Interviewer: The target is an MmcQ/YjbR family DNA-binding protein from Chromobacteriaceae.

Target sequence: MPLPAALFDEMLDHARALPGAEFDVKWGGTRVVSIGGKMFLVCGEAGISYKVADDDFLALSGLPGVRPAPYLARARWVQVVSLEALAPDDIRRGIERSRQLVLSKLPKAQRQAWS

Starting binder: MTDLQKIAKIVFENKRVQELLKDPNGREELPELLEVLLFPAFKKRDGKDATDDDFFDFIVEFFDYVEANQ

A model of the two together, with the target as the first chain:
């Protein structure tokens, strides 16, 4: 079961409301949200991708409807492709955690701007 | 020739990449092949101590480059 089209808009709206969020469209239609110039959410045709903690990567990427994100798995990104295991609120919390993980790796001055 | 121009040349002149780009079902296999080609090039350009998060930035940079030079 593919993701509902409305889900992409809902997750993008959620991410864009987070402090410091920056929206862009890249690579011929891929919608992305960044903090401090670093992406924390990627919404493409195949699904919704975001960064997870190192300790959570294997468990999350092994869930039904979740996989290691193409190209991005080395950086511990997962891609949600169906709602079999994760509900929309789980994805919202995942996006929030992704932003926190990406923010934590920004230079100190940038981190303080959005703390 | 810039490093990104050389890297793009290696990727897009690879015969298997060319085959997969023509195959309607090739999208499933293409990411793994591109990662295999791009990771050594990333390490050569950015150094052996570059991290997996640095590889993420390199992937973004590569695709931005390809988009800008289509």
């Amino acid at each position: 079961m593919p993701l509902p089209a409305a889900l992409f808009d809902e997750m993008l709206d959620h991410a864009r409301a987070l402090p410091g969020a920056e929206f862009d469209v890249k690579w011929g239609g891929t919608r992305v949200v960044s903090i401090g110039g670093k992406m924390f959410l990627v919404c493409g045709e195949a699904g919704i991708s975001y960064k997870v903690a190192d300790d959570d990567f294997l468990a999350l990427s092994g869930l039904p409807g979740v996989r290691p994100a193409p190209y991005l798995a080395r950086a511990r990104w997962v891609q949600v492709v169906s709602l079999e295991a994760l509900a929309p609120d789980d994805i919202r919390r995942g996006i929030e955690r992704s932003r926190q993980l990406v923010l934590s790796k920004l230079p100190k001055a940038q981190r303080q701007a959005w703390s | 020739m810039t490093d990104l121009q050389k890297i793009a040349k290696i990727v897009f002149e690879n015969k298997r990449v060319q085959e997969l780009l023509k195959d309607p079902n090739g999208r499933e296999e293409l990411p793994e092949l591109l990662e295999v080609l791009l990771f050594p090039a990333f390490k050569k350009r950015d150094g052996k101590d570059a991290t997996d998060d640095d590889f993420f930035d390199f992937i973004v940079e590569f695709f931005d480059y390809v988009e800008a030079n289509q």

Designer: All the structures and changes in binding here are computed predictions, not measurements.

Interviewer: What does L34M/E35K/V60A do to the binder?

Designer: It is expected to reduce affinity sharply, and the design cannot be placed reliably on the target. In the starting binder, L34 and E35 on helix 3 rest against the target's Y71, with E35 hydrogen bonding to its backbone, while V60 on helix 4 meets the target's W27. Reversing a charge and shrinking a hydrophobic side chain could both hurt, but their effects cannot be separated.

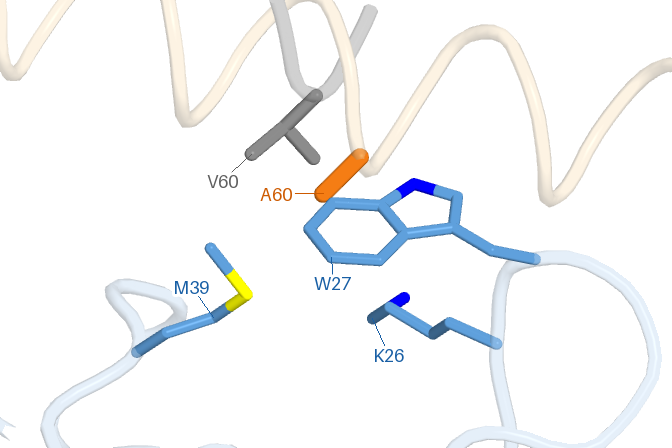
V60A beside the target's K26, W27 and M39, with the old side chain gray, the new one orange and target residues blue. In every panel, a dashed line is a polar contact in that particular model; the text goes by what most predictions agree on, which may be fewer bonds.

Interviewer: And L30D/F56Y/F63K?

Designer: A large drop in affinity is expected, again without a dependable model of the complex. Originally, L30 grazes the target's Y71, F56 sits among its M39, L72, A75 and W77, and F63 lies against its W27 and Y71. Putting charges beside those aromatic rings may be costly. The starting binder remains the baseline.

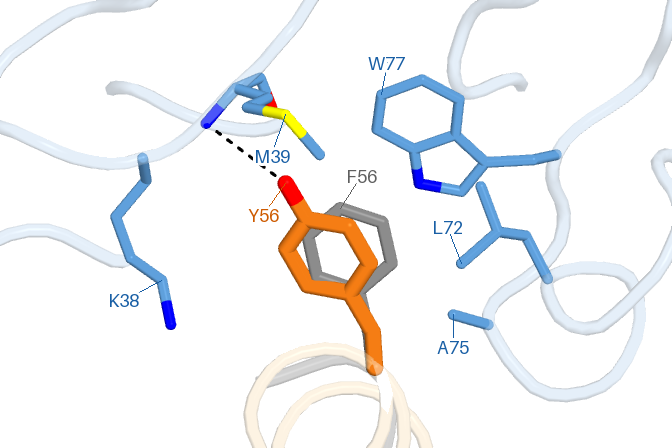
F56Y near the target's M39, L72, A75 and W77.

Interviewer: What about D52N/F55N, on helix 4?

Designer: That pair is expected to reduce affinity. Both positions touch the target's R74 before and after, and N52 adds a hydrogen bond to its backbone and contact with the target's A75. The binder's E35 also shifts from Y71 to R74. Even so, losing a negative charge and an aromatic ring beside an arginine may outweigh the gains.

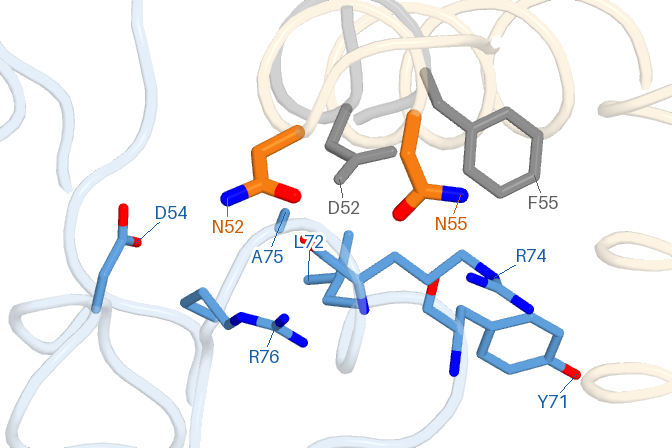
D52N/F55N around the target's R74 and A75.

Interviewer: How does F39W/D57W fare?

Designer: It is expected to reduce affinity greatly, and no trustworthy bound arrangement emerges. In the baseline, the binder's F39 leans on the target's R74, and D57 forms a salt bridge with the target's K38. Tryptophan cannot make that bridge, and the larger rings may be hard to accommodate.

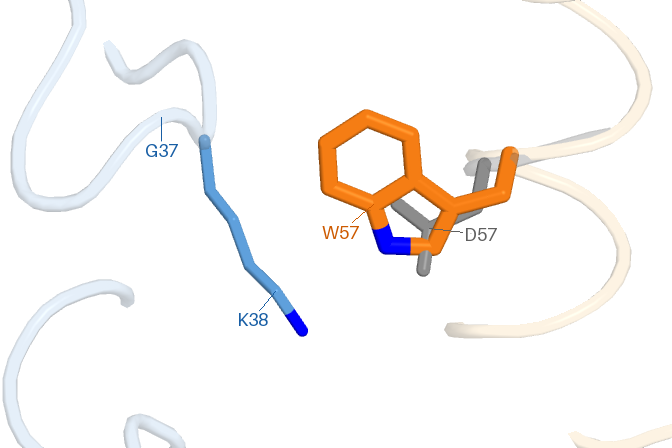
D57W next to the target's G37 and K38.

Interviewer: Next is F39E/D64Y/E67W.

Designer: Here too, affinity is expected to fall steeply, with the binder's placement uncertain. Besides replacing the ring beside the target's R74, this removes polar contacts late in helix 4. D64 pairs with the target's K26 and hydrogen bonds to its W27, while E67 bonds to the backbone of its W27 and G28. Bulky aromatics probably substitute poorly for those carboxylates.

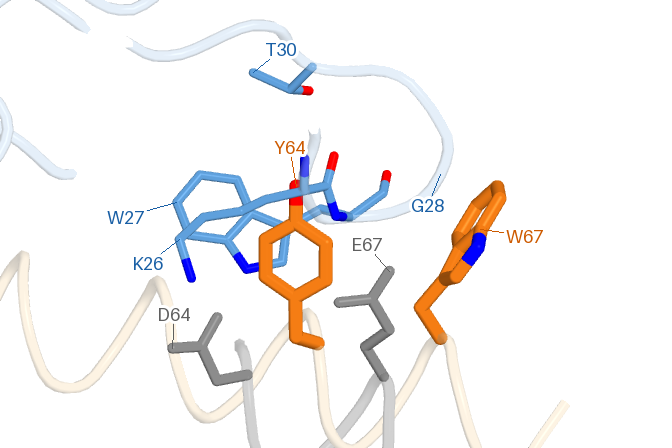
D64Y/E67W laid onto the earlier design's pose, near the target's K26, W27 and G28.

Interviewer: What happens with V11I/L38F/E61D?

Designer: This design is expected to enhance affinity and becomes the baseline. None of these positions, on helices 1, 3 and 4 respectively, touches the target consistently before or after. Elsewhere, the binder's L30 settles against the target's Y71, P31 leaves the target's P70, and E35 trades Y71 for a salt bridge with R74. The effect may come through the binder's internal packing. The E35 shift also occurs with D52N/F55N, so it cannot by itself explain the gain.

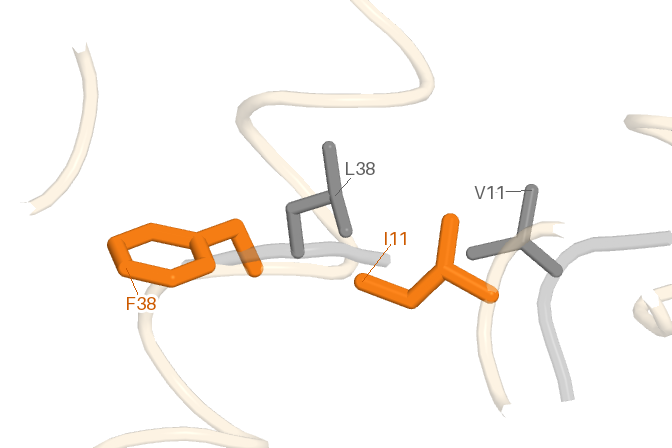
V11I/L38F with the old binder laid onto the new pose and no target residue close enough to draw.

Interviewer: From there, what does E29D/F56E do?

Designer: It is expected to enhance affinity further, and both edits carry forward. Position 29, on helix 3, has no lasting target contact either way. E56 gives up the phenylalanine's contact with the target's M39 but still lies against L72, A75 and W77, adding a salt bridge to K51 and a hydrogen bond to W77. The binder's V60 now reaches M39, and D53 pairs with K51. This hydrophobic-looking site has polar partners for a carboxylate, which makes F56E the likelier cause, though it is not isolated.

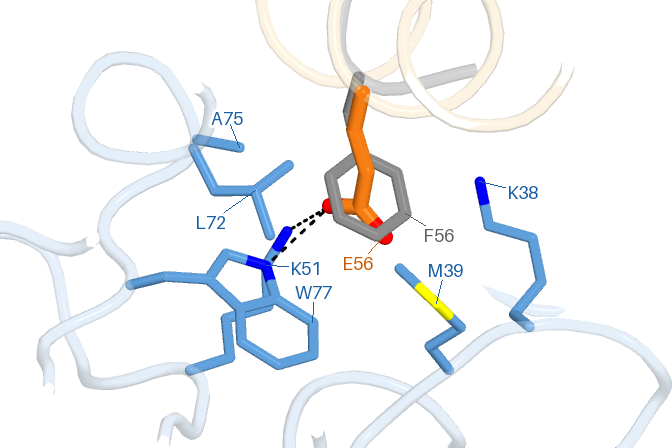
F56E among the target's M39, K51, L72, A75 and W77.

Interviewer: And E56K/F63W?

Designer: That is expected to reduce affinity substantially. K56 touches the target's M39, L72 and A75, but loses the bonds to K51 and W77 and brings a positive charge near a lysine. W63 still meets the target's W27 and Y71, although the binder's L30 loses Y71. The charge reversal is a plausible culprit, and the larger ring may contribute.

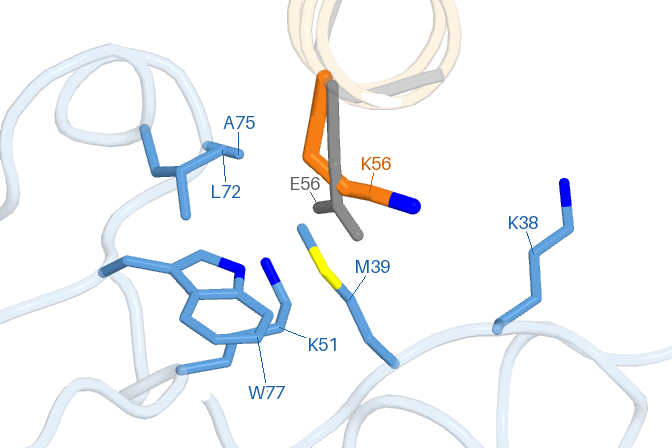
E56K near the target's M39, K51, L72 and W77.

Interviewer: How about D57S/I59Y/F63H, all on helix 4?

Designer: A large loss of affinity is expected. S57 has a hydrogen bond to the target's K38 in place of a salt bridge. Y59 keeps the isoleucine's contacts with the target's Y71 and L72 and adds W27, while H63 stays against W27 and Y71. The binder's L30 again loses Y71. Weaker charge pairing and a more polar patch could both matter.

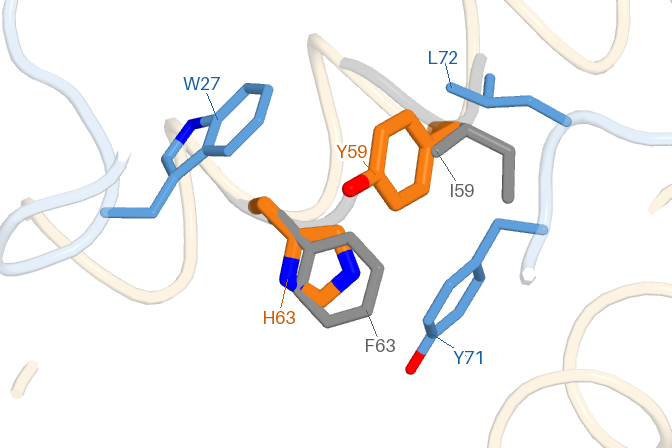
I59Y/F63H beside the target's W27, Y71 and L72.

Interviewer: What comes of E35K/D52S/F63W?

Designer: The combination is expected to reduce affinity markedly. In the baseline, E35 and D52 both form salt bridges with the target's R74. K35 only brushes that arginine, and S52 hydrogen bonds to its backbone instead. W63 retains the target's W27 and Y71, while the binder's E56 slips off L72. Stripping R74 of its acidic partners seems a likely cost.

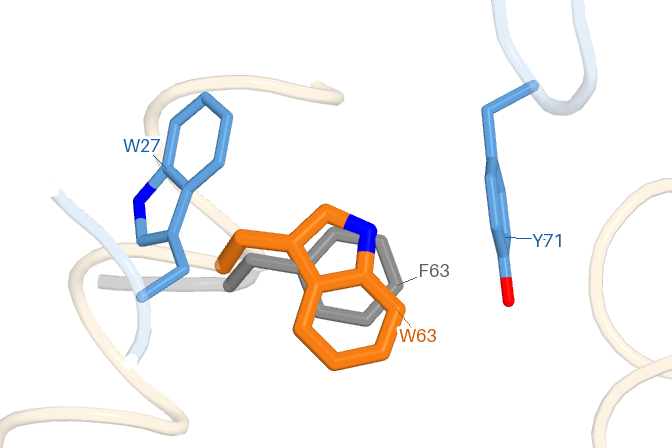
F63W against the target's W27 and Y71.

Interviewer: And L30I/F39S/D52N?

Designer: This one is expected to reduce affinity. I30 touches the target's Y71 as leucine does. S39, N52 and the backbone of the binder's A50 all hydrogen bond to the target's R74, but the F39 ring and the D52 salt bridge are gone. Neutral hydrogen bonds apparently do not make up for them.

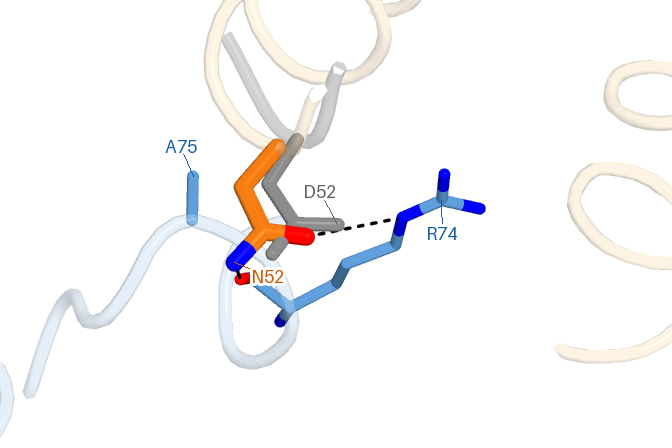
D52N beside the target's R74 and A75.

Interviewer: What about R27M/P31N/F42Y, on helix 3?

Designer: It is expected to enhance affinity greatly, so it is the new baseline. The binder's R27 hardly reaches the target's Y71, whereas M27 lies against both P70 and Y71. N31 keeps the proline's contact with Y71 and adds a hydrogen bond to its backbone. Position 42 stays off the interface. A flexible hydrophobic chain suits this loop's rings, and asparagine can donate a hydrogen bond where proline cannot, so either may contribute.

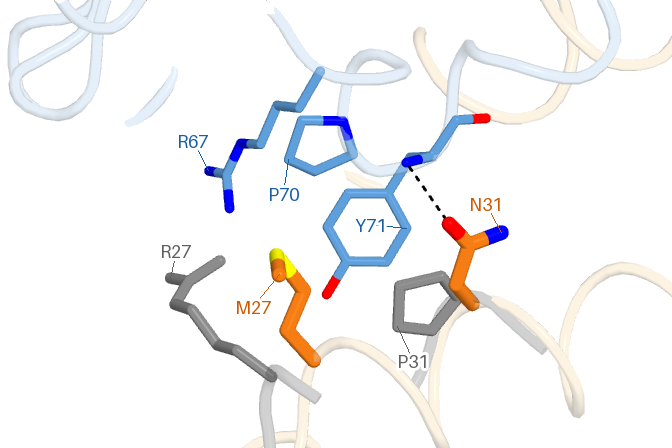
P31N/R27M near the target's P70 and Y71.

Interviewer: How does E35Q/F39E/D53E compare with that?

Designer: Affinity is expected to decrease. Q35 loses the salt bridge to the target's R74, and E39 makes one in place of the ring contact. E53 keeps the aspartate's bridges to the target's K51 and K105 and lies closer against K105. The binder's A50 backbone gains a bond to R74, while E56 loses L72. Moving the acid to position 39 may not repay the lost packing.

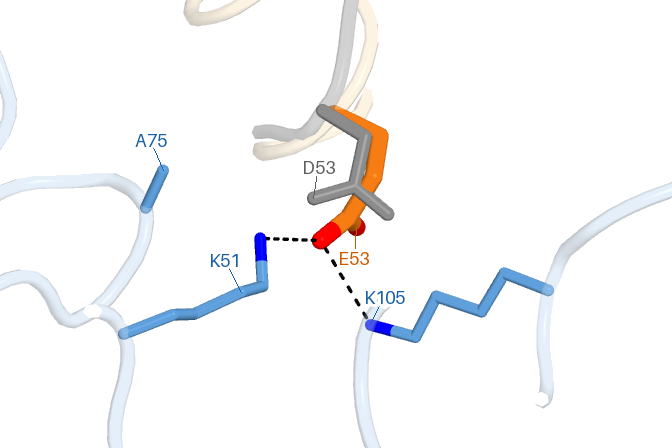
D53E near the target's K51, A75 and K105.

Interviewer: And M27R/F63I?

Designer: Together they are expected to reduce affinity sharply. Restoring arginine at binder position 27 keeps contact with the target's Y71 but gives up P70. I63 touches the target's W27 and no longer reaches Y71. Both edits thin the cover over the same loop, which probably explains the loss.

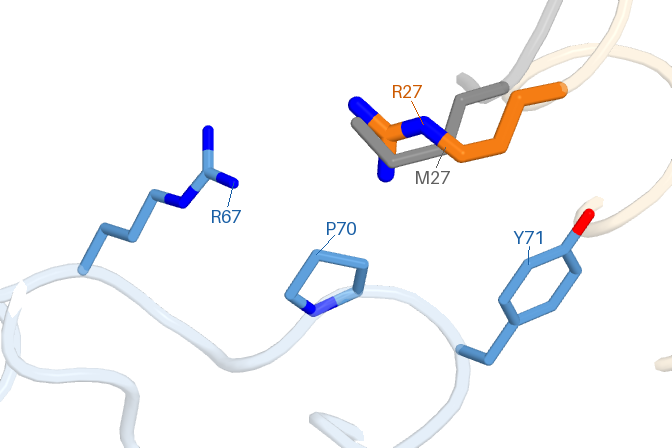
M27R beside the target's R67, P70 and Y71.

Interviewer: What does L30Q/D52N/E56Q do?

Designer: A steep decline in affinity is expected. Q30 stays against the target's Y71 and adds a hydrogen bond. N52 exchanges the R74 salt bridge for a bond to that residue's backbone. Q56 keeps its hydrogen bond to the target's W77 and gains one to the M39 backbone, but loses K51 and A75. Since these amides resemble the acids in shape, the result suggests that the charge itself matters.

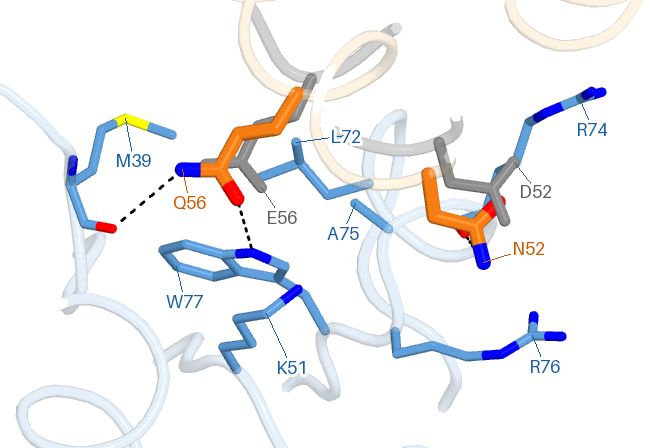
E56Q/D52N near the target's M39, K51, R74 and W77.

Interviewer: Next, F39M/E56G/F63Y.

Designer: It is expected to reduce affinity severely, leaving no credible binding pose. Glycine removes the side chain that engages the target's K51 and W77, and may destabilize helix 4. The other edits replace the ring beside the target's R74 and add a hydroxyl near its W27 and Y71. Their individual costs are unknown.

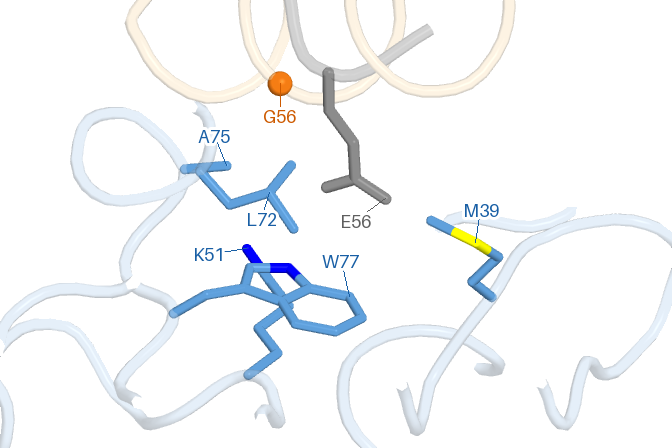
E56G near the target's K51, L72, A75 and W77.

Interviewer: What about L30Y/F63M/E67D?

Designer: Much lower affinity is expected. Y30 still meets the target's Y71, but M63 keeps only W27, and the binder's M27 loses P70. D67 touches the target's W27 without the glutamate's hydrogen bonds to the backbone there and at G28. Aspartate has the same charge but seems too short to reach.

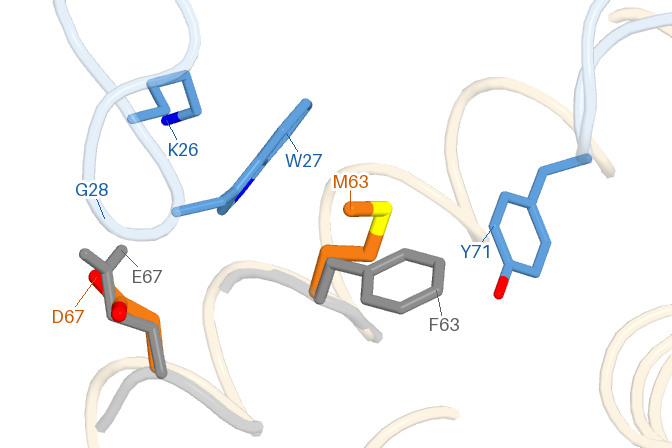
E67D/F63M near the target's W27, G28 and Y71.

Interviewer: And E56Y/D57Y/F63E?

Designer: That is expected to reduce affinity heavily, and the complex cannot be modelled with confidence. The tyrosines remove the acids that pair with the target's K51 and K38, while E63 puts a charge where a ring meets its W27 and Y71. This likely mismatches both the basic and the aromatic surfaces.

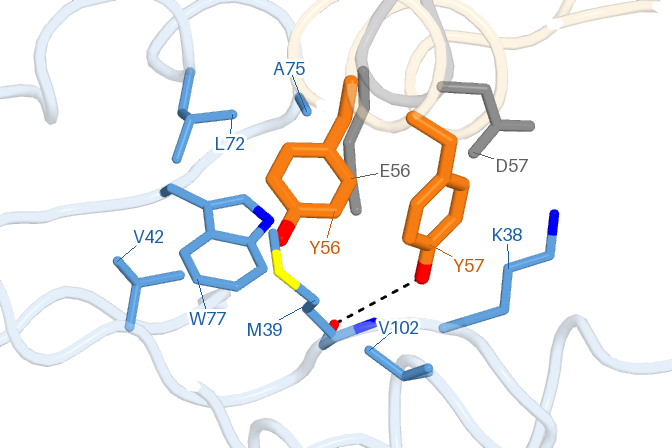
E56Y/D57Y near the target's K38, M39, L72 and W77.

Interviewer: Which design comes out best overall?

Designer: The one carrying V11I/R27M/E29D/P31N/L38F/F42Y/F56E/E61D. It is expected to enhance affinity greatly over the start, and its interface is predicted with confidence.

Final binder: MTDLQKIAKIIFENKRVQELLKDPNGMEDLNELLEVLFFPAYKKRDGKDATDDDFEDFIVDFFDYVEANQ

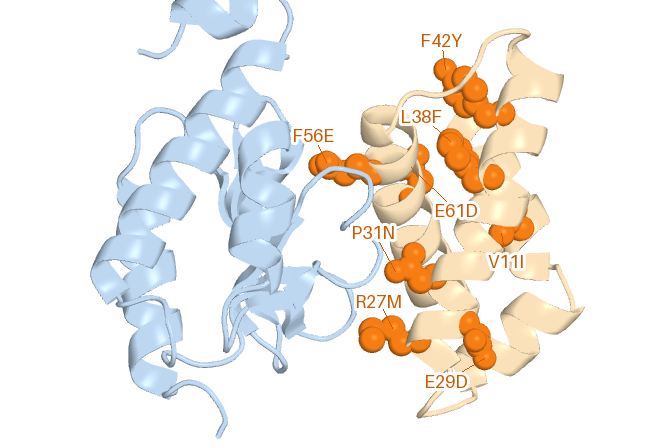
The whole final complex, with the target pale blue, the binder pale orange and side chains that differ from the start as orange spheres.

Interviewer: So what does this target want from a binder?

Designer: The predictions favor acids facing its basic residues: binder E35 and D52 at R74, D53 at K51 and K105, D57 at K38, and D64 at K26. They also favor glutamate at binder position 56, reaching the target's K51 and W77, and at 67, reaching the backbone of W27 and G28.

Around the target's P70, Y71 and L72, they favor hydrophobic cover from the binder's M27, L30, L34 and I59, with N31 bonding to the backbone. The binder's V60 covers the target's W27 and M39, F63 spans W27 and Y71, and F39 and F55 flank R74.

They argue against neutralizing or reversing the interface acids, swapping them for bulky rings, or giving up those phenylalanines for extra polar contacts. Every design that replaces F63 is predicted to bind far more weakly. Because edits always come in groups, these preferences are inferred from combinations and are less certain for any single residue.